# Editing an antibody Fv against a restriction endonuclease

The target is a restriction endonuclease from unclassified Eubacteriales, possibly a single domain of it: MDGREFERFCAMLLQKNGFTKVQLTQASGDQGVDILAEKGGVQYAIQCKCYSSDLGNTPVQEVNAGRMIYGRHVGVVMTNRYFTRGAKEAAAQTNVLLWDRDTMKDFMRNI

Starting Fv, numbered sequentially along its heavy (H:) and light (L:) chains: VH: QVQLQHSGGGLEQPGGSLRISCAASGFTLSSGFMSWVRQAPGKGLQWVSTISLKKNRIHYADSVRGRFTVSRDTSKNMVYLQMNSLRVEDTALYYCVKDEKGNDFWGQGTLVTVSS VL: DIQMTQSPATLSVSPGETVTLSCRASQSIFYNLAWYRHKAGQAPMILVSGAVNRASGAPARFSGSGYGTEFTLTITSLQSEDFAVYYCLQDLPAQLTFGQGTKVEVK

The predicted pose of the binder on its target:
């Protein structure tokens, strides 16, 4: 799967789940952020990962930095995979949410 | 140590009702998904229903919608399939399946036979 | 209603060979595809989720690929336990559909 293709899929999922102002960034992975979106007054910076293995802490750190660059309230890593303990620990110490495949399956109930 | 224990199978007549159940041990039914999947004799696998345990939302295959109902008892760590208006084509080995984080675990199955 | 078509229906091969099984969806299911191995007398075992994600406990010889409507499962160096029926499952929420299965049998 093309990484940009996965990002477009994630953007569509967000739109179907009540997020507004959903925008893909100019290039895949720009400043660790692929999607900008809003819901309920909260501004999100989102990194999308479509990998063959579970995600460690690196995407969490990247999106947290990118969140600050884009001036957003919350960072998110969205993935078709799952997160390691290290990723969960890193997210707990930052303002980053982890949306794994099980979370995405619940989002897909609206498409 | 993780187990899904089936109960409640058996023989019923067309138009009858039967409840089958799936008891979880070694884990709690608090997240992930529970599905019912069946296999009629000599046939392939057929999905019946899925419940999202965190959202408590249930979906059914078209062939059973309106006749089958999934429910759960969180205090007993159990999921049930109530089968009403049974038809001969509902005859199958019924599996409950716990899915979480891309891994699943299947019970051994319970046989439901619908015949006159 | 999404139909899943598996090919071939039957595959006769020798132990140690590499095989590729195919699954086609009647419309895009994105990456929402799982692969299962079903050995006689046992419950099905998940091999791949999300089209490409090898399941925990699945042997490394299994790999999945595809997106949209066309998907493959590759099994390198077939073992004795790999002679079984394989199912793909589209798991795009609301309506899930198994393919009809591919039987892999010893030549």
């Amino acid at each position: 799967m093309d990484g940009r293709e996965f990002e477009r899929f994630c953007a569509m999922l967000l739109q179907k789940n009540g997020f507004t102002k959903v925008q893909l960034t100019q290039a895949s992975g720009d400043q660790g952020v692929d999607i900008l979106a809003e819901k309920g007054g909260v501004q999100y910076a989102i990194q999308c990962k479509c990998y063959s293995s579970d995600l460690g802490n690196t995407p969490v750190q990247e999106v947290n930095a990118g969140r600050m660059i884009y001036g957003r309230h919350v960072g998110v890593v969205m993935t078709n995979r799952y997160f390691t303990r290290g990723a969960k620990e890193a997210a707990a110490q930052t303002n980053v949410l982890l949306w794994d495949r099980d979370t995405m399956k619940d989002f897909m109930r609206n498409i | 140590q993780v187990q899904l224990q089936h109960s409640g199978g058996g023989l019923e007549q067309p138009g009858g009702s039967l409840r089958i159940s799936c008891a979880a041990s070694g884990f709690t039914l608090s997240s992930g998904f529970m599905s019912w999947v069946r296999q009629a004799p000599g046939k392939g696998l057929q999905w019946v229903s899925t419940i999202s345990l965190k959202k408590n939302r249930i979906h059914y295959a078209d062939s059973v919608r309106g006749r089958f109902t999934v429910s759960r008892d969180t205090s007993k760590n159990m999921v049930y399939l109530q089968m009403n208006s049974l038809r001969v084509e509902d005859t199958a080995l019924y599996y409950c399946v716990k899915d979480e984080k891309g891994n699943d675990f299947w019970g051994q199955g319970t046989l439901v036979t619908v015949s006159s | 209603d999404i139909q899943m078509t598996q090919s071939p229906a039957t595959l006769s091969v020798s132990p140690g060979e590499t095989v590729t099984l195919s699954c086609r969806a009647s419309q895009s299911i994105f990456y929402n595809l799982a692969w299962y191995r079903h050995k006689a007398g046992q419950a099905p075992m998940i091999l791949v989720s999300g089209a490409v994600n090898r399941a925990s406990g699945a042997p490394a010889r299994f790999s999945g690929s595809g997106y949209g409507t066309e998907f493959t499962l590759t099994i390198t160096s077939l073992q004795s336990e790999d002679f079984a029926v394989y199912y793909c499952l589209q798991d795009l929420p609301a309506q899930l559909t198994f393919g009809q299965g591919t039987k892999v049998e010893v030549k």

All structures and binding effects here are computed predictions that only experiments could confirm.

## Trial 1: H:I58D/L:F30I/L:P93L

Problem: The edits replace H:Ile58 (CDR-H2), L:Phe30 (CDR-L1) and L:Pro93 (CDR-L3) in a starting design that cannot be placed reliably on the target. Do they leave the target bound more firmly?

Solution: No, less firmly, by prediction. The variant's placement is also uncertain, so contacts cannot explain why. The start remains the running best.

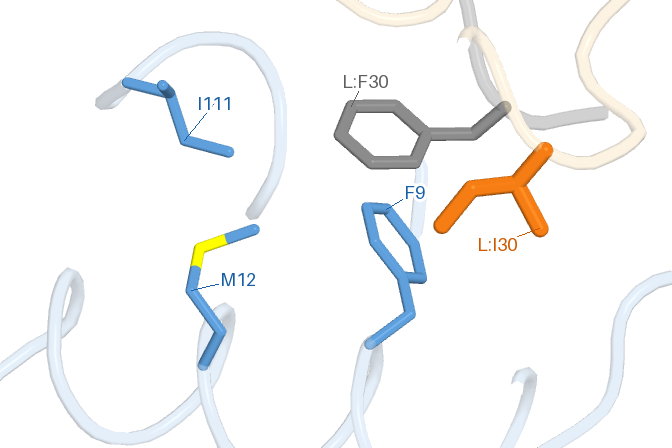
L:F30I with target Phe9, Met12 and Ile111; close-ups show the old side chain gray, the new one orange and target residues blue. Dashes in these pictures mark polar contacts in a single prediction; the description keeps to bonds found in a majority of the models.

## Trial 2: H:K55L

Problem: H:Lys55 in CDR-H2 has no assignable contacts. Is leucine here deleterious to binding?

Solution: No, it is predicted to be highly advantageous, and this becomes the running best. The Fv now has a defined pose, with H:Leu55 against target Asp106. Lysine might seem the natural partner for aspartate, but a shorter, uncharged side chain apparently fits better.

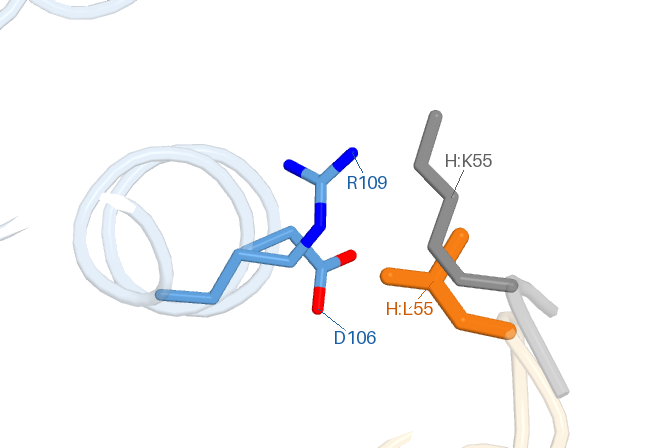
H:K55L with target Asp106 and Arg109.

## Trial 3: H:D99R/L:D91A

Problem: H:Asp99 (CDR-H3) and L:Asp91 (CDR-L3) both form salt bridges with target Arg101, and L:Asp91 also pairs with Lys105. Is replacing them harmful or helpful to the complex?

Solution: Very harmful, as modelled, and no reliable pose remains. Removing one negative charge and reversing the other probably leaves this basic patch uncompensated and repelled.

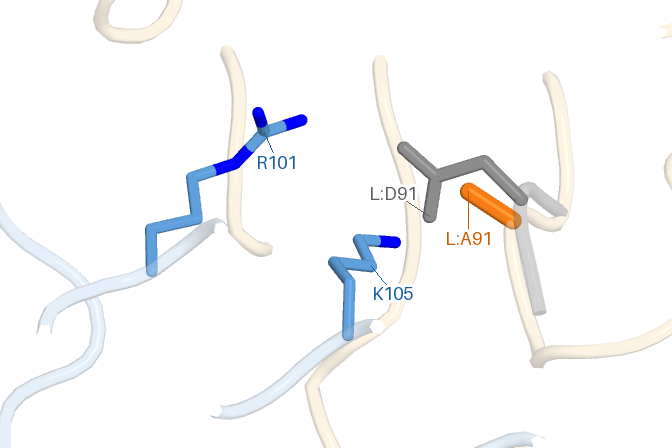
L:D91A overlaid on the earlier pose, with target Arg101 and Lys105.

## Trial 4: H:G32K/H:L55K/L:Y31I

Problem: H:Gly32 (CDR-H1) grazes target Asp102, H:Leu55 meets Asp106, and L:Tyr31 (CDR-L1) lies against Met1, Phe6, Phe9, Asn80 and Met108. What's the binding verdict on these edits?

Solution: Unfavorable: much weaker predicted binding, with no settled placement. Undoing the helpful leucine is a likely contributor, though the other edits may share the blame.

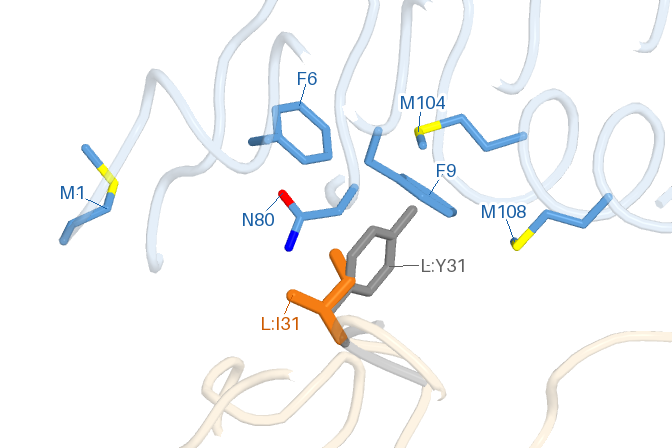
L:Y31I with target Met1, Phe6, Phe9, Asn80, Met104 and Met108.

## Trial 5: H:F33L/H:G102A/L:F30M

Problem: H:Phe33 (CDR-H1) rests on target Asp102 and Lys105, the H:Gly102 backbone (CDR-H3) hydrogen-bonds to Tyr82, and L:Phe30 contacts Phe9, Met12 and Ile111. Does the variant hold the target more firmly than the running best?

Solution: No, far less firmly, by prediction. The pose becomes uncertain, perhaps because aliphatic chains cannot replace the flat rings, or because alanine strains the loop.

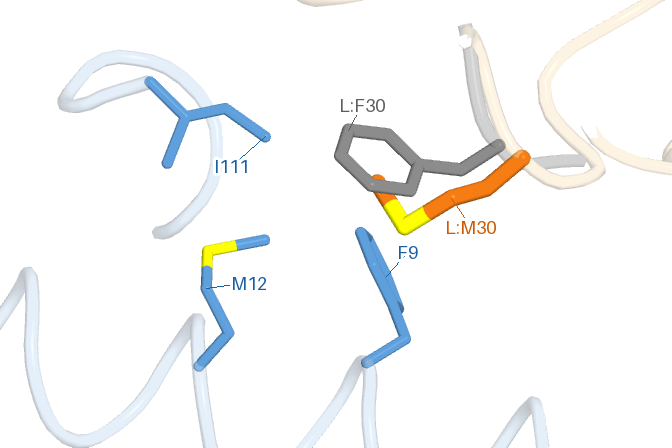
L:F30M overlaid on the earlier pose, with target Phe9, Met12 and Ile111.

## Trial 6: H:D99T/L:N32S

Problem: H:Asp99 pairs with target Arg101, while L:Asn32 (CDR-L1) hydrogen-bonds to Lys105 and touches Met108. Are small hydroxyl side chains here deleterious to binding?

Solution: Yes, the computed loss is severe, and the Fv has no dependable pose. Threonine cannot keep the salt bridge, and serine may be too short to stand in for asparagine.

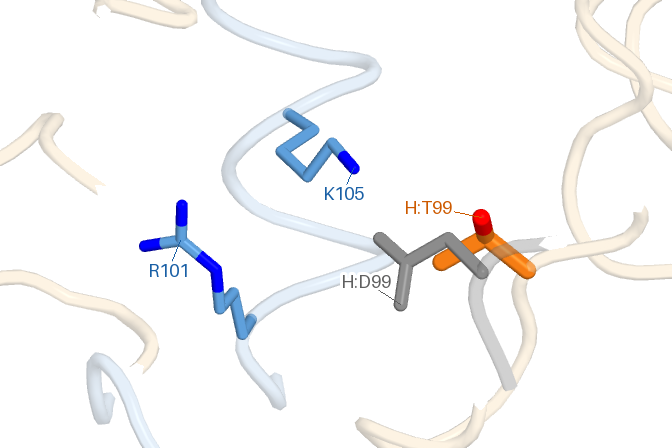
H:D99T with target Arg101 and Lys105.

## Trial 7: H:K101R/L:P93S/L:A94L

Problem: H:Lys101 (CDR-H3) lies on target Tyr82, near the like charge of Lys88. In CDR-L3, L:Pro93 contacts Lys105 and Met108, while L:Ala94 has no consistent partner. Are the edits harmful or helpful?

Solution: Very helpful, as modelled, and all three carry forward. H:Arg101 keeps Tyr82 and forms a salt bridge with target Asp54, L:Ser93 makes a backbone hydrogen bond to Lys105, and L:Leu94 lies against Lys105 and Arg109.

The pose shifts too: L:Phe30 leaves target Met12 and Ile111 and reaches Glu5, H:Phe33 gains Asp106, and H:His59 gains Arg109. Better charge pairing and added packing plausibly contribute, but no single edit can be credited.

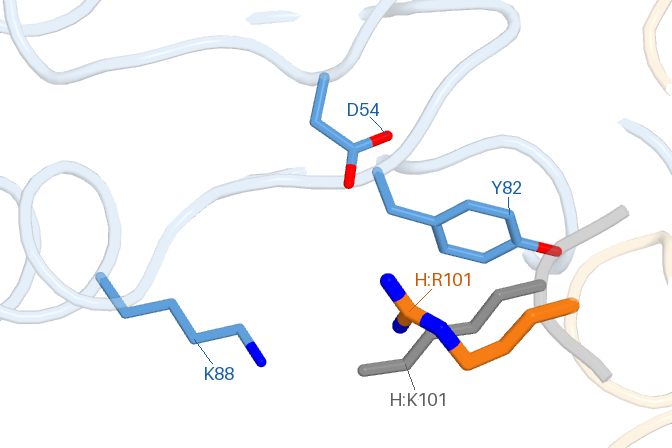
H:K101R with target Asp54, Tyr82 and Lys88.

## Trial 8: H:H59E/L:F30I

Problem: H:His59 (CDR-H2) leans on target Arg109, and L:Phe30 sits among Glu5, Phe6, Phe9 and Cys50. What's the binding verdict on this pair of edits?

Solution: Unfavorable: weaker predicted binding. H:Glu59 finds no lasting partner despite its complementary charge, L:Ile30 keeps only Phe6 and Phe9, and CDR-L3 loses contacts with Phe9 and Arg109. Thinner packing is the likely cost.

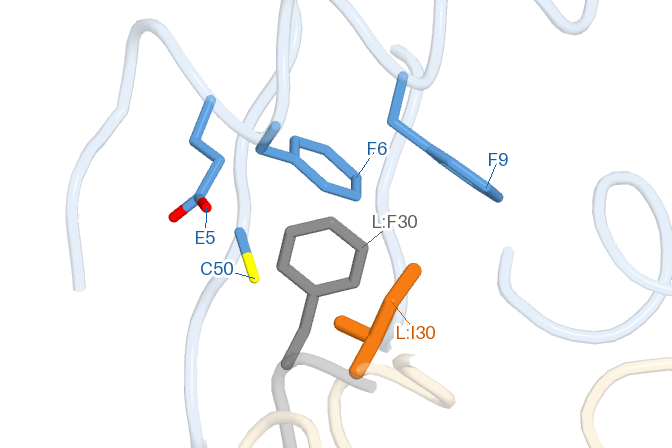
L:F30I with target Glu5, Phe6, Phe9 and Cys50.

## Trial 9: L:D91P/L:L92V

Problem: L:Asp91 pairs with target Arg101 and makes a backbone hydrogen bond to Lys105, while neighboring L:Leu92 touches Phe9. Do the edits leave the target bound more firmly?

Solution: No, far less firmly, by prediction, and no clear pose emerges. Proline removes the charge and may distort CDR-L3, while valine may fall short of Phe9.

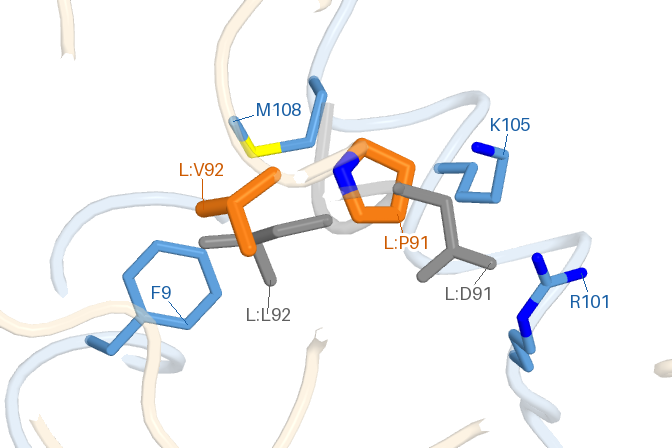
L:D91P/L:L92V overlaid on the earlier pose, with target Phe9, Arg101, Lys105 and Met108.

## Trial 10: H:F33H/L:D91E/L:L94I

Problem: H:Phe33 covers target Asp102, Lys105 and Asp106, L:Asp91 engages Arg101 and Lys105, and L:Leu94 meets Lys105 and Arg109. Are these fairly conservative edits deleterious to binding?

Solution: Yes, strongly so in the prediction. H:His33 adds a hydrogen bond to Asp106 and L:Glu91 keeps the salt bridge, but L:Glu91, L:Ser93 and L:Ile94 all lose Lys105. H:Asp99 switches from Arg101 to Lys105, close to the like-charged Asp102. This disrupted network probably outweighs the new bonds.

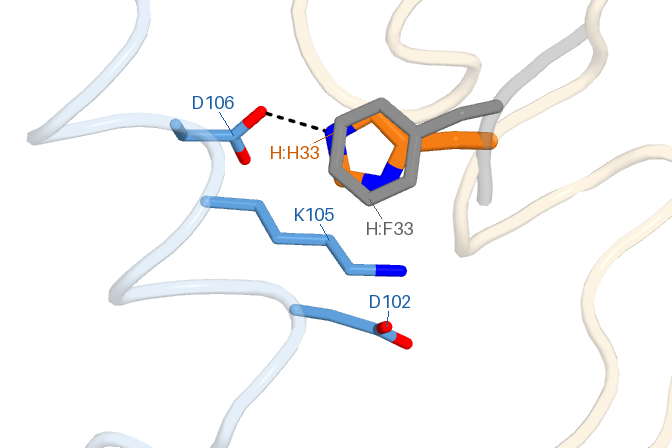
H:F33H with target Asp102, Lys105 and Asp106.

## Trial 11: H:R57Y/L:N53H/L:L94Y

Problem: H:Arg57 (CDR-H2) touches the like-charged target Arg109, L:Asn53 (CDR-L2) hydrogen-bonds to the Ser52 backbone, and L:Leu94 contacts Lys105 and Arg109. Are rings at these positions harmful or helpful?

Solution: Harmful, as modelled. H:Tyr57 removes the repulsion and bonds to the Arg109 backbone, L:His53 keeps Ser52, and L:Tyr94 bonds to Asp106. However, L:Tyr94 no longer covers Lys105, L:Asp91 loses its bond there, and H:His59 leaves Arg109, which may matter more.

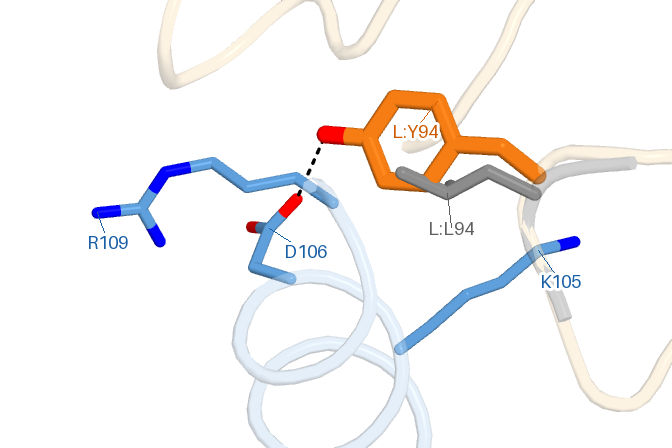
L:L94Y with target Lys105, Asp106 and Arg109.

## Trial 12: H:K54R

Problem: H:Lys54 (CDR-H2) only brushes target Asp106. What's the binding verdict on arginine?

Solution: Indifferent: no real predicted change, so lysine stays. H:Arg54 forms a salt bridge with Asp106, but the cost of shedding water and ordering a flexible side chain may cancel the gain.

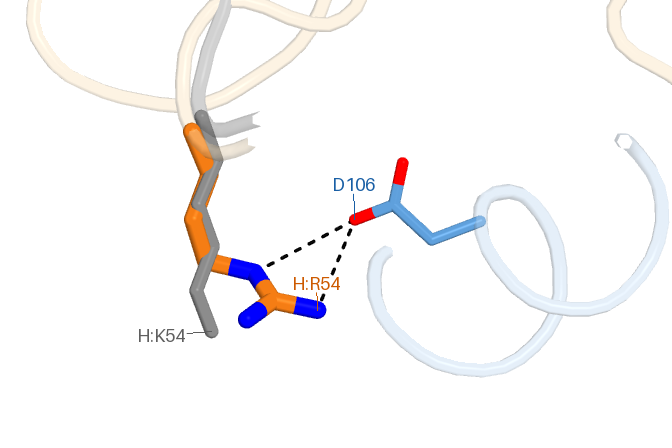
H:K54R with target Asp106.

## Trial 13: H:D104E

Problem: H:Asp104 (CDR-H3) makes no persistent target contact. Does glutamate leave the target bound more firmly?

Solution: No, about as firmly, by prediction, and the edit is not kept. H:Glu104 reaches target Arg101 for a salt bridge, while H:Asp99 gains one with Lys105 but approaches Asp102. Attraction and repulsion may roughly balance.

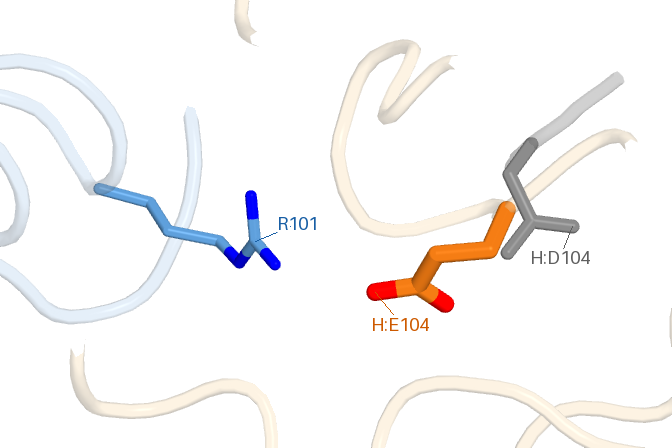
H:D104E with target Arg101.

## Trial 14: H:S52K/H:D99T/H:G102S

Problem: H:Ser52 (CDR-H2) hydrogen-bonds to target Asp106, H:Asp99 pairs with Arg101, and H:Gly102 skims Tyr82 and Arg101. Are the edits deleterious to binding?

Solution: Yes, the computed loss is large, leaving no trustworthy pose. Lysine may crowd the serine's site, and H:Asp99 is again removed in a variant that fares badly, although never on its own.

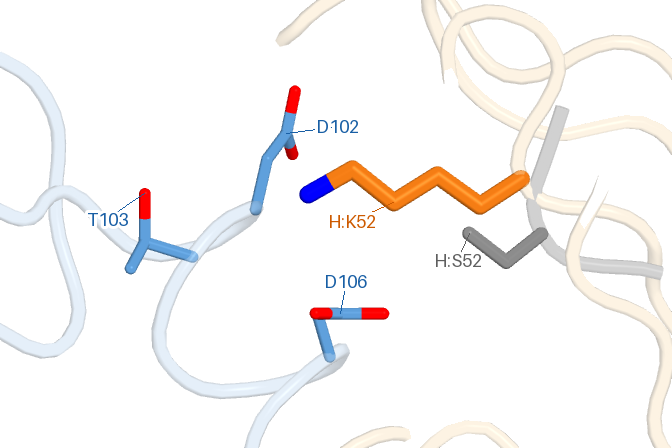
H:S52K with target Asp102, Thr103 and Asp106.

## Trial 15: L:Y31L

Problem: In the current pose, L:Tyr31 lies along target Cys50, Tyr51 and Ser52. Is leucine harmful or helpful to the complex?

Solution: Neither; it is modelled as roughly neutral, and tyrosine stays. L:Leu31 touches Met1 and Ser52, while L:Phe30 and framework L:Tyr67 lose Cys50. The new hydrophobic contact may offset those lost.

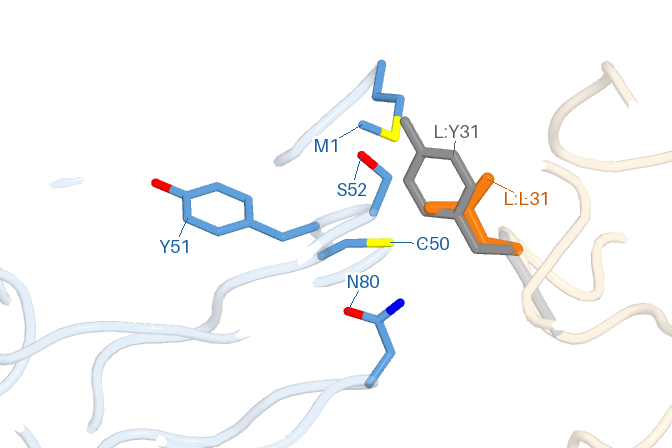
L:Y31L with target Met1, Cys50, Tyr51, Ser52 and Asn80.

## Trial 16: H:G32D/H:G102A/L:F30I

Problem: H:Gly32 lightly touches target Asp102, H:Gly102 grazes Tyr82 and Arg101, and L:Phe30 contacts Glu5, Phe6, Phe9 and Cys50. What's the binding verdict on replacing them?

Solution: Unfavorable: much weaker predicted binding, with the placement unresolved. H:Asp32 could repel target Asp102, either glycine site may lack room, and losing the ring probably adds to the damage.

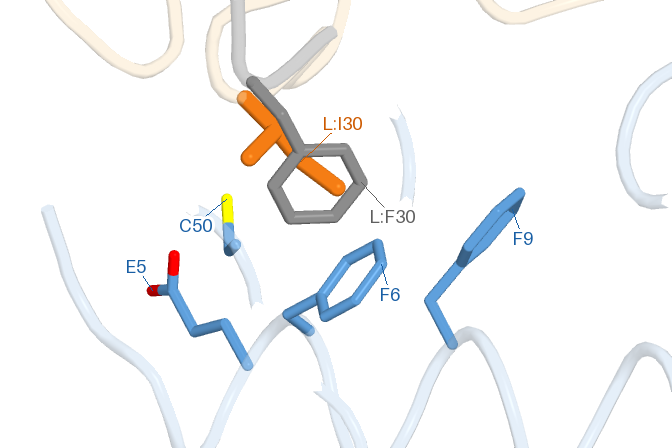
L:F30I with target Glu5, Phe6, Phe9 and Cys50.

## Trial 17: H:D104F/L:N32Q

Problem: H:Asp104 has no regular partner on the target, and L:Asn32 only just reaches target Asn80 and Arg101. Does this variant hold the target more firmly than the running best?

Solution: Yes, more firmly, by prediction, and both edits are kept. L:Gln32 hydrogen-bonds to the backbone and side chain of Asn80, H:Phe104 brushes Arg101, and H:Asp99 adds a salt bridge with Lys105. Glutamine's extra reach is a plausible cause, but the edits are not tested separately.

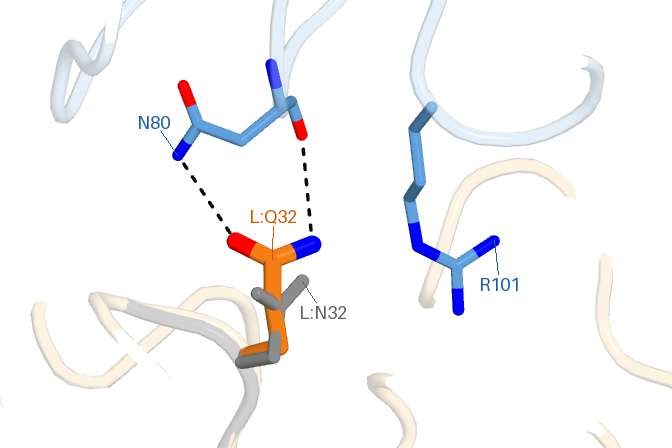
L:N32Q with target Asn80 and Arg101.

## Trial 18: L:F30I

Problem: L:Phe30 still sits among target Glu5, Phe6, Phe9 and Cys50. Is isoleucine, as the sole edit, deleterious to binding?

Solution: Yes, it is predicted to be deleterious, so phenylalanine stays. L:Ile30 touches Phe6, Cys50 and Asn80 but misses Glu5 and Phe9, and L:Tyr67 loses Cys50. The broad ring probably spans this partly aromatic patch better than a branched chain does.

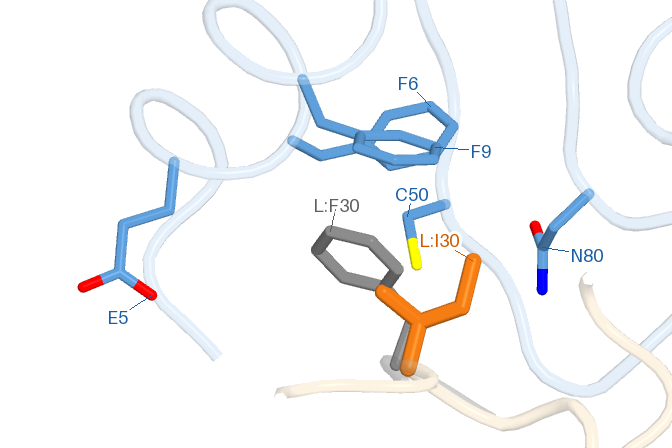
L:F30I with target Glu5, Phe6, Phe9, Cys50 and Asn80.

## The design with H:K55L/H:K101R/H:D104F/L:N32Q/L:P93S/L:A94L

The overall best comes from trial 17, with a confidently modelled interface and far better predicted binding than the start: VH: QVQLQHSGGGLEQPGGSLRISCAASGFTLSSGFMSWVRQAPGKGLQWVSTISLKLNRIHYADSVRGRFTVSRDTSKNMVYLQMNSLRVEDTALYYCVKDERGNFFWGQGTLVTVSS VL: DIQMTQSPATLSVSPGETVTLSCRASQSIFYQLAWYRHKAGQAPMILVSGAVNRASGAPARFSGSGYGTEFTLTITSLQSEDFAVYYCLQDLSLQLTFGQGTKVEVK

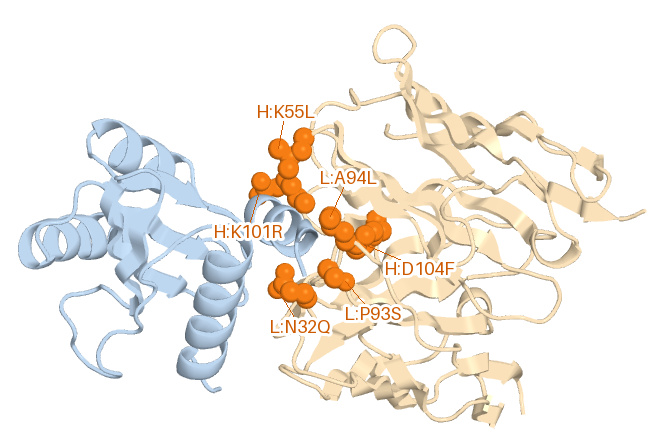
The whole final complex, with the target pale blue, the binder pale orange and side chains that differ from the start as orange spheres.

## What this target wants from a binder

Along the target helix from Arg101 to Arg109, the predictions favor short acids, H:Asp99 and L:Asp91, facing Arg101 and Lys105. Around them, they favor packing from H:Phe33, H:Leu55, H:His59 and L:Leu94, with hydrogen bonds from the small H:Ser52 and the L:Ser93 backbone. Of these, only H:Leu55 is tested alone.

Elsewhere, they favor an aromatic ring, L:Phe30, against target Phe6 and Phe9, while leucine serves about as well as L:Tyr31. Long polar side chains appear to suit the target's loops, with H:Arg101 reaching Asp54 and L:Gln32 reaching Asn80.

The predictions argue against isoleucine in place of L:Phe30 and, on evidence from combined edits, against replacing the two central aspartates, enlarging H:Gly32 or H:Gly102, or loosening CDR-L3 from target Lys105. Extra salt bridges from H:Arg54 or H:Glu104 bring no clear computed gain, so a new contact is best judged alongside what it costs.